A tyrosine on a helix of the target, an ASCH domain-containing protein, stood out at this site, because both a helix and the tail of a 92-residue minibinder closed around it. Nearby, a short binder strand paired with the target's N-terminal strand. All structures and outcomes here were computed rather than measured, each effect coming from a comparison of predicted interfaces.

Target sequence: MNNNKIQFVSDALVQQIIEGRKTASVTTLEEVDQKEDEYNDPLVVGKYYDVYDSKLKKKATIGIVAMELCRWDSIPERLWQGETNSNADEFRSDHREYFNNPDDDFEFIAYYFGVVNQS

Starting binder: SKEEKREELLDEMEEIKEEFLPNDKELKEKIKKYEEAETEEEIEKEIEDVLILILERLEGKNTKKIKKSLKKLFKDANKVFPPKFPVNVPMF

Here is the predicted structure of the unmutated complex.
């Protein structure tokens, strides 16, 4: 059984993915280091993931094409564009609470993807 | 056992309610329906209903604590009906 599934927390994010506007997301170093098992499905370059909406319906399949280590003080253009932000400051504003008010040298993982097909 | 996994899922549902949605009467009722479900069809439906409601109620609340709780919730749901539910729950 294929365990490659992603549940985005809002339907706006899923719609952005379907429309090709959202091509990036974030995760933590802790989550990337986790081993795959029945309760962990790590994000890996070259794998495909079925994307689910808030009604638990599959809406799209994405493929992860790249991952990169990012610093809080150096948000890549590809990242904030792929998160549908207008600039790095907007990205930081949107993510600040989630990352618990990070310092300039805080590190996290960006992952990049494209839509393979739509349901 | 299946009953132990059902109880673990129930505990996680209650923890999310108590911590994030303590006054949500609709969620309380949905969790009770899950607790009372007896057939596999009922159990699956009631799990889905609770997950859907929690996602709806927590929409826009993008903290690490909420992500951790949702990830555990989906993991616990998969213990009851494996592998049915996603375990990656990106907030962004």
């Amino acid at each position: 059984m294929n365990n490659n599934k992603i549940q985005f927390v809002s339907d706006a994010l899923v719609q952005q993915i379907i429309e090709g506007r959202k091509t990036a997301s974030v995760t933590t170093l802790e989550e990337v280091d986790q081993k795959e098992d029945e309760y962990n499905d790590p994000l890996v370059v070259g794998k495909y993931y079925d994307v689910y909406d808030s009604k638990l319906k599959k809406k799209a399949t994405i493929g992860i094409v790249a991952m990169e280590l990012c610093r809080w003080d150096s948000i890549p253009e590809r990242l904030w564009q792929g998160e549908t932000n207008s600039n790095a400051d907007e990205f930081r504003s949107d993510h600040r609470e989630y990352f618990n008010n990070p310092d300039d040298d805080f590190e996290f993982i960006a992952y990049y993807f494209g839509v393979v097909n739509q349901s | 056992s299946k009953e132990e996994k059902r109880e673990e899922l129930l505990d996680e549902m209650e923890e999310i309610k108590e911590e994030f949605l303590p006054n949500d009467k609709e969620l309380k009722e949905k969790i009770k329906k899950y607790e009372e479900a007896e057939t596999e069809e009922e159990i699956e439906k009631e799990i889905e209903d609770v997950l859907i409601l929690i996602l709806e109620r927590l929409e826009g609340k993008n903290t690490k604590k909420i992500k951790k709780s949702l990830k555990k919730l989906f993991k616990d749901a998969n213990k009851v009906f494996p592998p049915k539910f996603p375990v990656n729950v990106p907030m962004f």

The first candidate carried p.Asn62Lys, in a binder loop where the asparagine only grazed target Val9 and that tyrosine, Tyr98. Predicted affinity increased, and the substitution was kept. The lysine made only marginal contact with target Leu13 and Tyr98, but binder Glu56 gained a salt bridge to target Lys55, so the benefit may have been indirect.

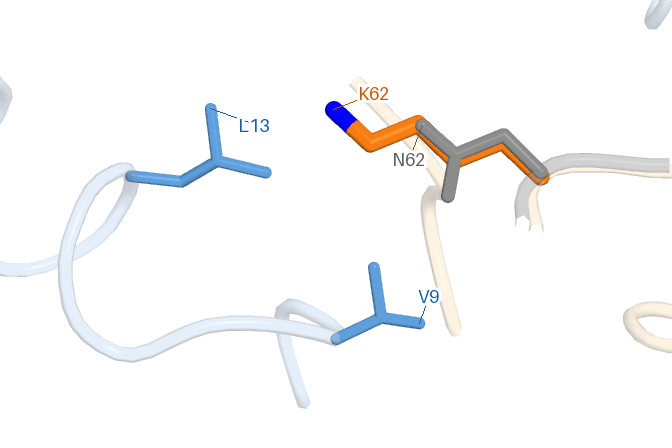
The p.Asn62Lys substitution, with the old side chain gray, the new one orange, and target Val9 and Leu13 blue. In every panel, a dashed line is a polar contact in that particular model; a bond that most other predictions lack is treated as absent in the text.

Next came p.Val87Ile with p.Phe92Ile. The valine lay against target Asn3, Tyr39, Asn40 and Asp41, and the terminal phenylalanine against target Val26, Asp94, His95 and Tyr98. The pair was predicted to be strongly deleterious and was dropped. Binder Ile87 lost target Asp41, while Ile92 lost target Val26 and Asp94. A short branched chain probably could not fill the ring's space, though either substitution could have been responsible.

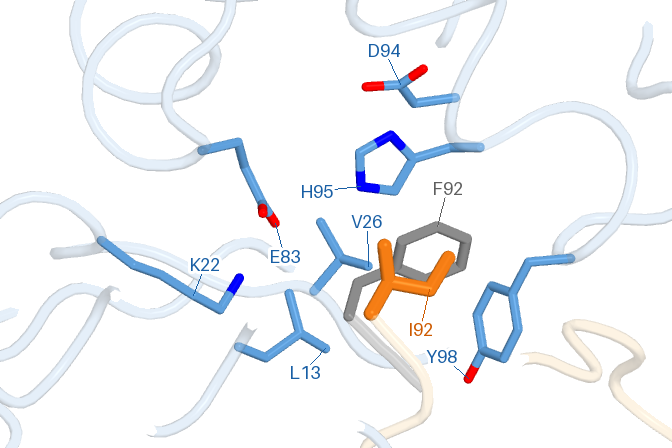
The p.Phe92Ile substitution among target residues including Val26, Asp94, His95 and Tyr98.

In the binder strand, p.Pro90Ser replaced a proline that touched target Ile6 and Phe8 and shared a backbone hydrogen bond with Val9. This candidate was expected to be a stronger binder and became the best design so far. Serine added a backbone bond to target Gln7 and a hydrogen bond to target Ser25. Proline lacks an amide hydrogen, so serine likely completed the strand pairing while also offering a hydroxyl.

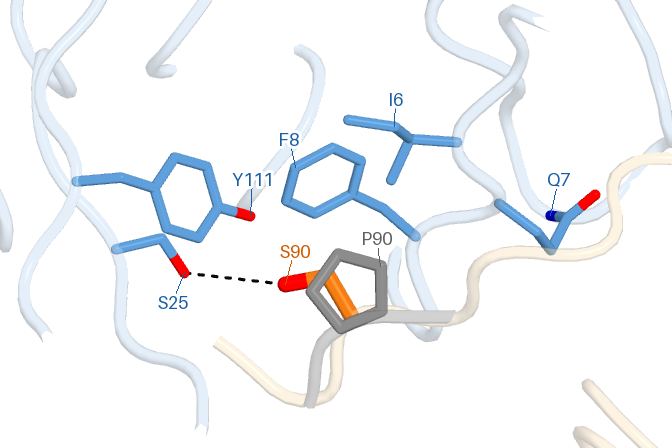
The p.Pro90Ser substitution with target Ile6, Gln7, Phe8, Ser25 and Tyr111.

With p.Phe74Ala, the binder's fourth helix gave up a ring that rested on target Gln7 and Leu56. Predicted affinity fell sharply, so the phenylalanine stayed. The variant could not be placed reliably on the target; a methyl group was presumably too short to reach this patch.

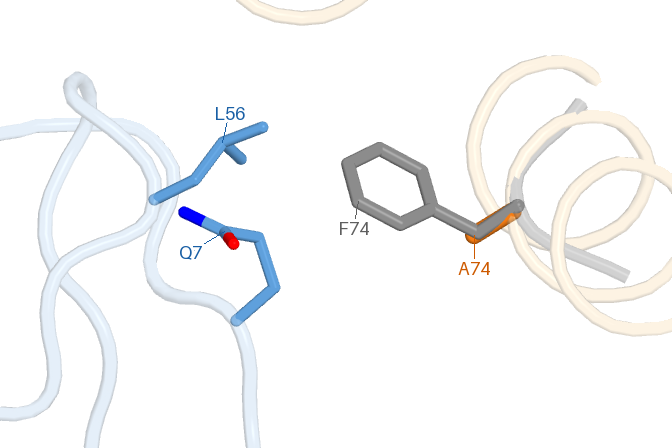
The p.Phe74Ala variant laid onto the earlier design's pose, beside target Gln7 and Leu56.

The substitution p.Pro86Leu altered a loop proline nestled against target Lys5, Ile6, Gln7 and Tyr52. It was predicted to be deleterious and was set aside. Leucine kept those contacts except Ile6, and it may have loosened a backbone that proline held ready for strand pairing.

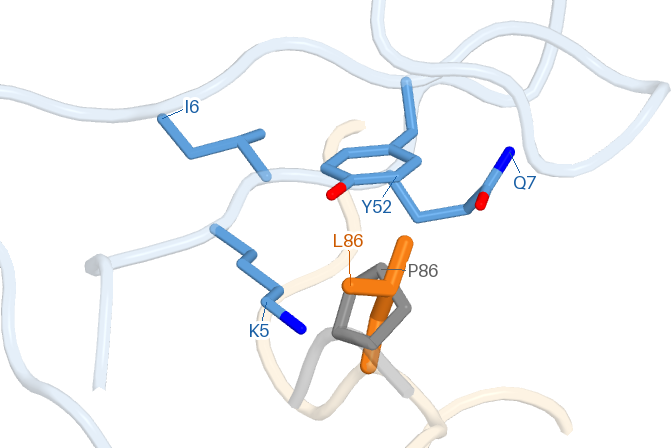
The p.Pro86Leu substitution against target Lys5, Ile6, Gln7 and Tyr52.

Another candidate combined p.Leu51Tyr and p.Phe85Glu. The leucine, on the binder's third helix, leaned on target Leu56, while the loop phenylalanine brushed target Lys5 and Leu56. A much weaker binder was expected, and neither was retained. With no trustworthy model of the complex, the cause was uncertain: crowding by tyrosine and a charge near a hydrophobic patch were both plausible.

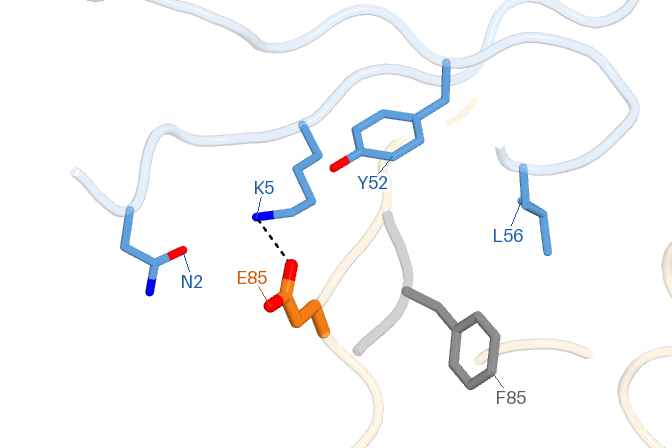
The p.Phe85Glu substitution near target Asn2, Lys5, Tyr52 and Leu56.

Two loop positions then changed through p.Lys62Phe and p.Pro83Ser. The lysine skimmed target Leu13, Glu97 and Tyr98, and the proline's backbone hydrogen-bonded to target Lys5. Together they were predicted to be beneficial, and both went forward. Binder Phe62 formed a backbone bond with target Tyr98, Ser83 preserved the proline's bond, and binder Lys71 gained a hydrogen bond to target Gln34. This comparison alone could not apportion the credit.

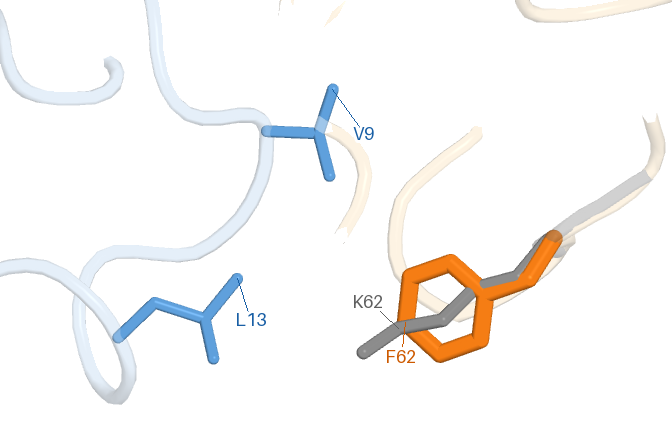
The p.Lys62Phe substitution beside target Val9 and Leu13.

The reversal p.Ser83Pro removed that serine, with its backbone bond to target Lys5, while leaving binder Phe62 in place. Predicted affinity decreased greatly, so serine remained. Proline made the same bond and also touched target Met1, but binder Lys71 lost target Gln34. Serine therefore mattered in this background, perhaps through loop geometry, since its own contacts did not explain the difference.

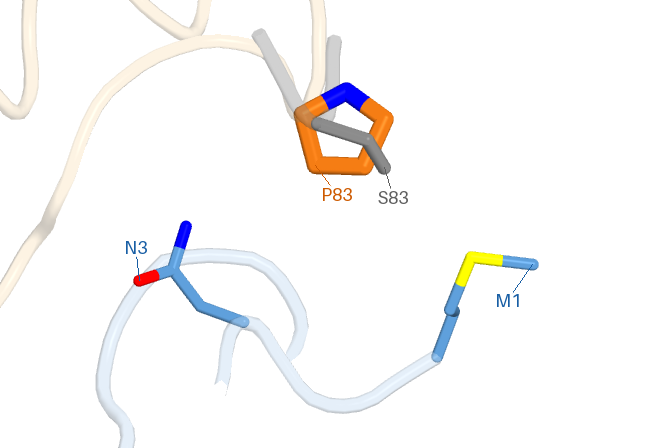
The p.Ser83Pro substitution near target Met1 and Asn3.

The pair p.Glu48Tyr and p.Lys84Glu changed a helical glutamate lying on target Leu56 and a loop lysine at the fringe of target Lys5. This candidate was expected to be a far weaker binder and was discarded. The tyrosine still met Leu56, and the new glutamate formed a salt bridge with Lys5. However, hydrogen bonds to target Gln34, Asn40 and the Tyr98 backbone disappeared, suggesting a shift that outweighed the local gain.

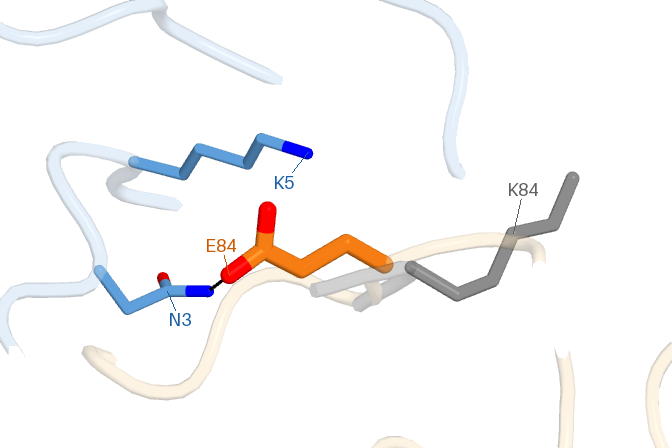
The p.Lys84Glu substitution with target Asn3 and Lys5.

At the binder's C-terminus, p.Phe92Lys replaced the ring seated among target Val26, Asp94, His95 and Tyr98. Predicted affinity decreased, and the ring was kept. Lysine reached much the same surface and hydrogen-bonded to the Asp94 backbone, while binder Phe62 lost its bond to target Tyr98. A flexible charged chain probably suited this partly aromatic pocket less well.

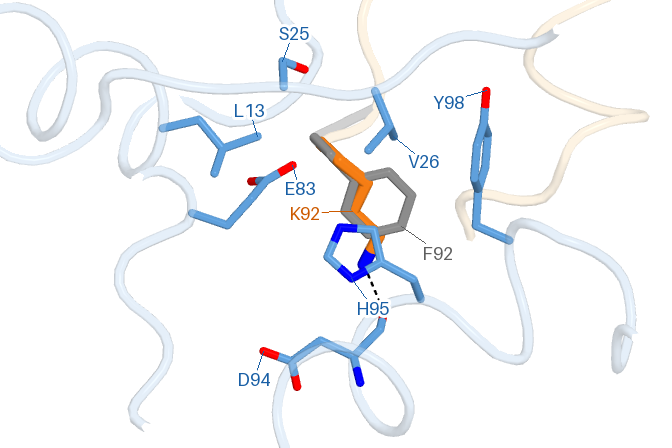
The p.Phe92Lys substitution among target residues including Val26, Glu83, Asp94, His95 and Tyr98.

The following candidate joined p.Leu51Ile, at the contact with target Leu56, to p.Lys71Met, where lysine made a salt bridge to target Glu31 and a hydrogen bond to Gln34. The combination was predicted to be neutral and was not adopted. Isoleucine maintained the contact, whereas methionine merely grazed Glu31. The lost polar links may have been worth little, or been offset by a new contact between binder Asn78 and target Tyr39.

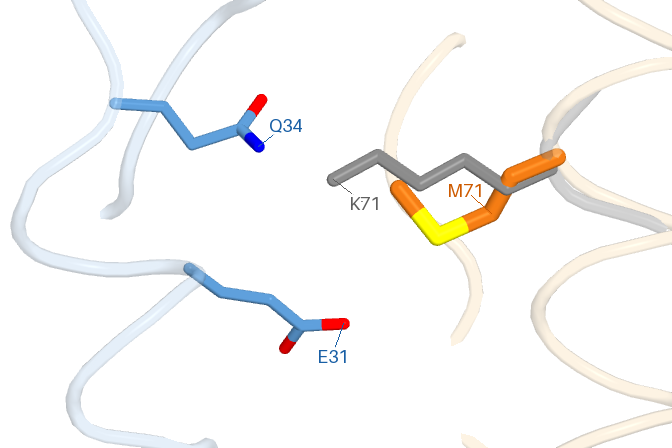
The p.Lys71Met substitution facing target Glu31 and Gln34.

Within the binder strand, p.Asn88Trp accompanied p.Ser90Val. The asparagine touched target Ile6 and bonded to the backbones of Gln7 and Asp41; the serine engaged target Gln7, Phe8, Val9 and Ser25. Predicted affinity dropped steeply, and both were rejected. Strand pairing persisted and tryptophan reached target Glu31, Pro42 and Leu43, but the serine's bond to Ser25 vanished, as did some contacts with target Glu97 and Tyr98. Added bulk, the missing hydroxyl or both could have been to blame.

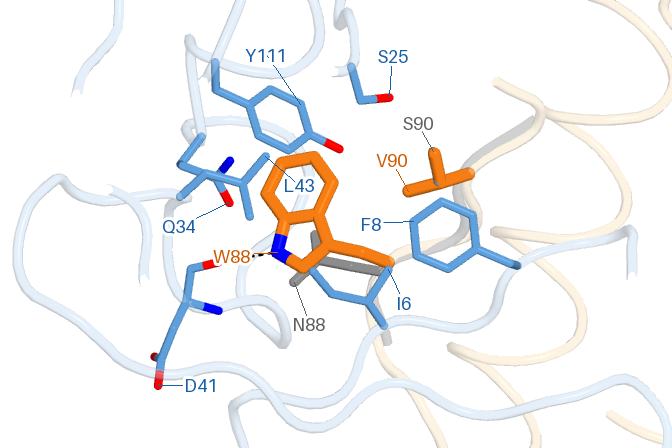
The p.Asn88Trp and p.Ser90Val substitutions with target residues including Ile6, Phe8, Ser25, Asp41 and Leu43.

Then p.Phe62Lys and p.Lys64Gln changed two neighbors of target Tyr98, the first bonded to its backbone and the second resting against it. A stronger binder was expected, and this became the best design so far. The restored Lys62 kept the backbone bond, which evidently needed no ring, while Gln64 added a hydrogen bond to the tyrosine. That bond was a plausible source of the gain, although the two substitutions were not separated.

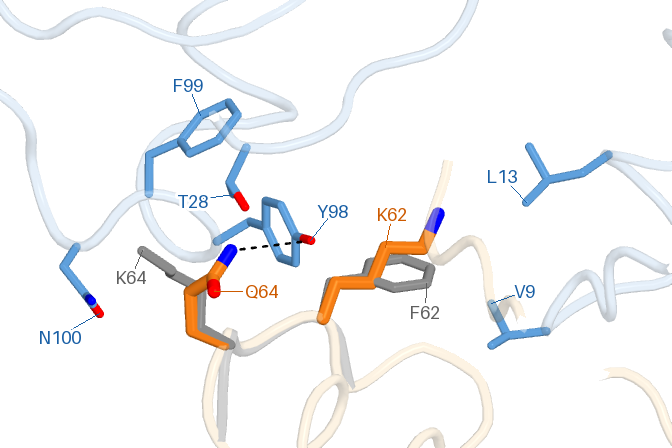
The p.Lys64Gln and p.Phe62Lys substitutions near target residues including Leu13, Thr28, Tyr98 and Phe99.

On the fourth helix, p.Lys67Arg came with p.Asn78Ser. The lysine linked target Glu31 and Tyr98, and the asparagine lay just within reach of target Asn3, Glu38 and Tyr39. Predicted affinity was essentially unchanged, so neither went forward. Arginine reproduced the lysine's salt bridge and hydrogen bond, and serine remained peripheral, which likely explained the tie.

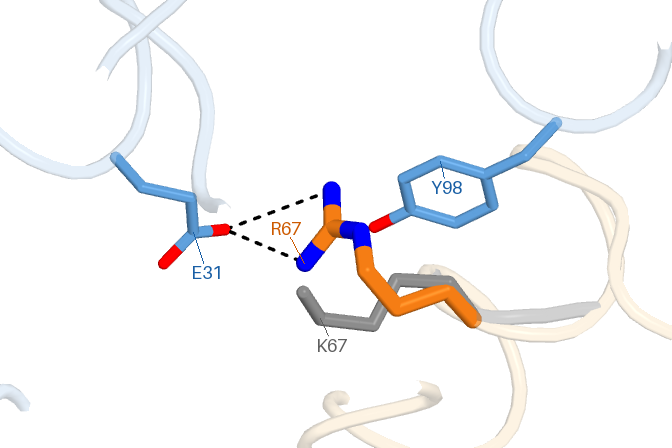
The p.Lys67Arg substitution with target Glu31 and Tyr98.

One turn along, p.Lys71Arg exchanged the binder lysine that engaged target Glu31 and Gln34. It was predicted to be neutral, and lysine stayed. Arginine made the same interactions, so either cation seemed to serve.

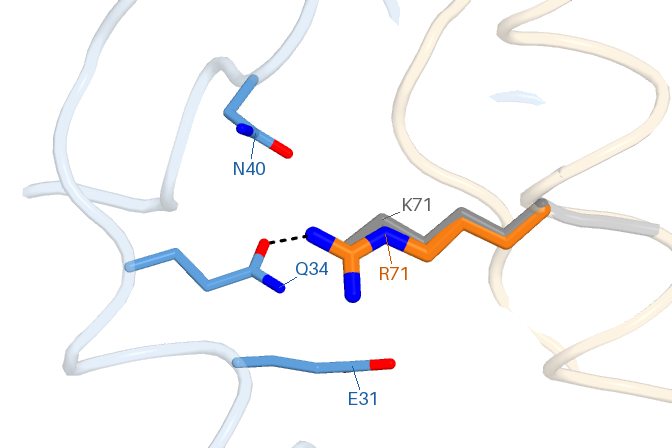
The p.Lys71Arg substitution beside target Glu31, Gln34 and Asn40.

The substitutions p.Phe74Arg and p.Val89Ile replaced the ring on target Gln7 and Leu56 and a strand valine in glancing contact with target Gln7 and Val9. This candidate was expected to bind about equally well and was not kept. Isoleucine stayed marginal, while arginine gave up Leu56 and hydrogen-bonded to Gln7. Unlike alanine, it was long enough to reach the target, and may have traded packing for a polar bond.

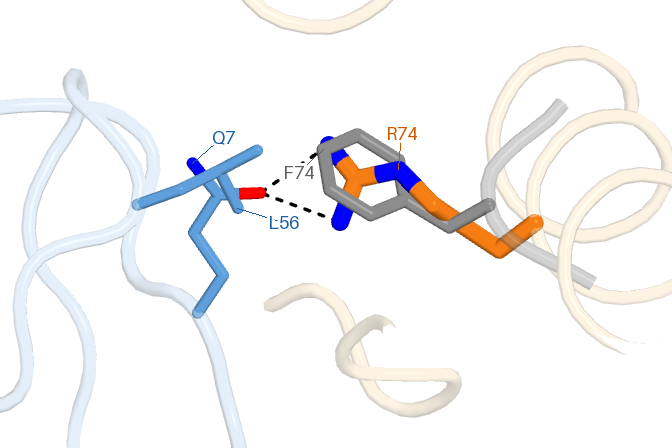
The p.Phe74Arg substitution with target Gln7 and Leu56.

With p.Gln64Leu, the binder exchanged the glutamine that touched and hydrogen-bonded to target Tyr98. Predicted affinity held roughly steady, and glutamine remained. Leucine lay against target Tyr98 and Phe99 and made a backbone bond to the tyrosine, apparently a fair exchange for the amide.

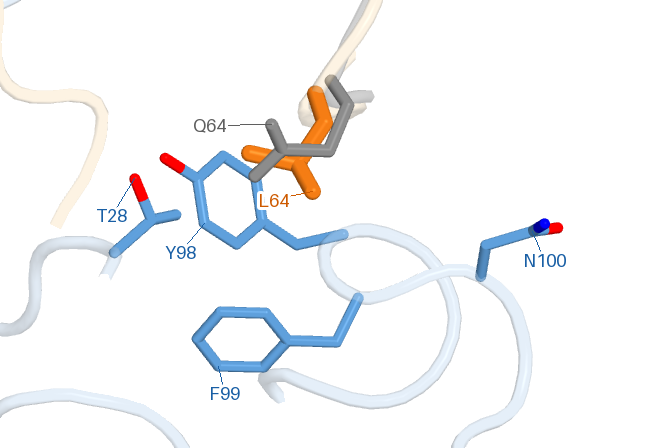
The p.Gln64Leu substitution near target Thr28, Tyr98, Phe99 and Asn100.

The best design overall carried p.Asn62Lys, p.Lys64Gln, p.Pro83Ser and p.Pro90Ser. Its interface was modelled with confidence, and it was expected to be a much stronger binder than the starting design.

Final binder: SKEEKREELLDEMEEIKEEFLPNDKELKEKIKKYEEAETEEEIEKEIEDVLILILERLEGKKTQKIKKSLKKLFKDANKVFPSKFPVNVSMF

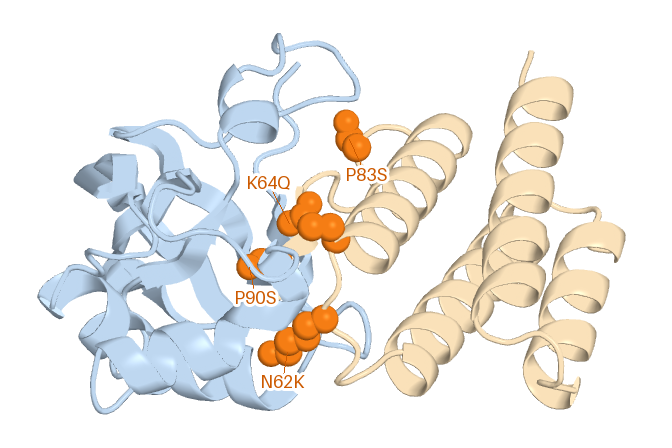
The final complex, with the target pale blue, the binder pale orange, and side chains that differ from the start as orange spheres.

Against this target, the predictions favored a binder strand paired with target Gln7 and Val9, carrying Asn88 and a small hydrogen-bonding Ser90, and approached through a loop with Ser83 and Pro86. Around target Tyr98, they favored an aromatic ring at binder position 92 and accepted glutamine or leucine at 64. Binder position 74 appeared to need a side chain long enough to reach target Gln7, while lysine or arginine served at 67 and 71, opposite target Glu31.

The binder residues to avoid were proline at 83 or 90, alanine at 74, leucine at 86 and lysine at 92. Tyrosine at 48 or 51, glutamate at 84 or 85, isoleucine at 87 or 92, and tryptophan at 88 with valine at 90 were also disfavored, though only as members of pairs. New local contacts did not ensure higher predicted affinity when others around target Tyr98 were lost.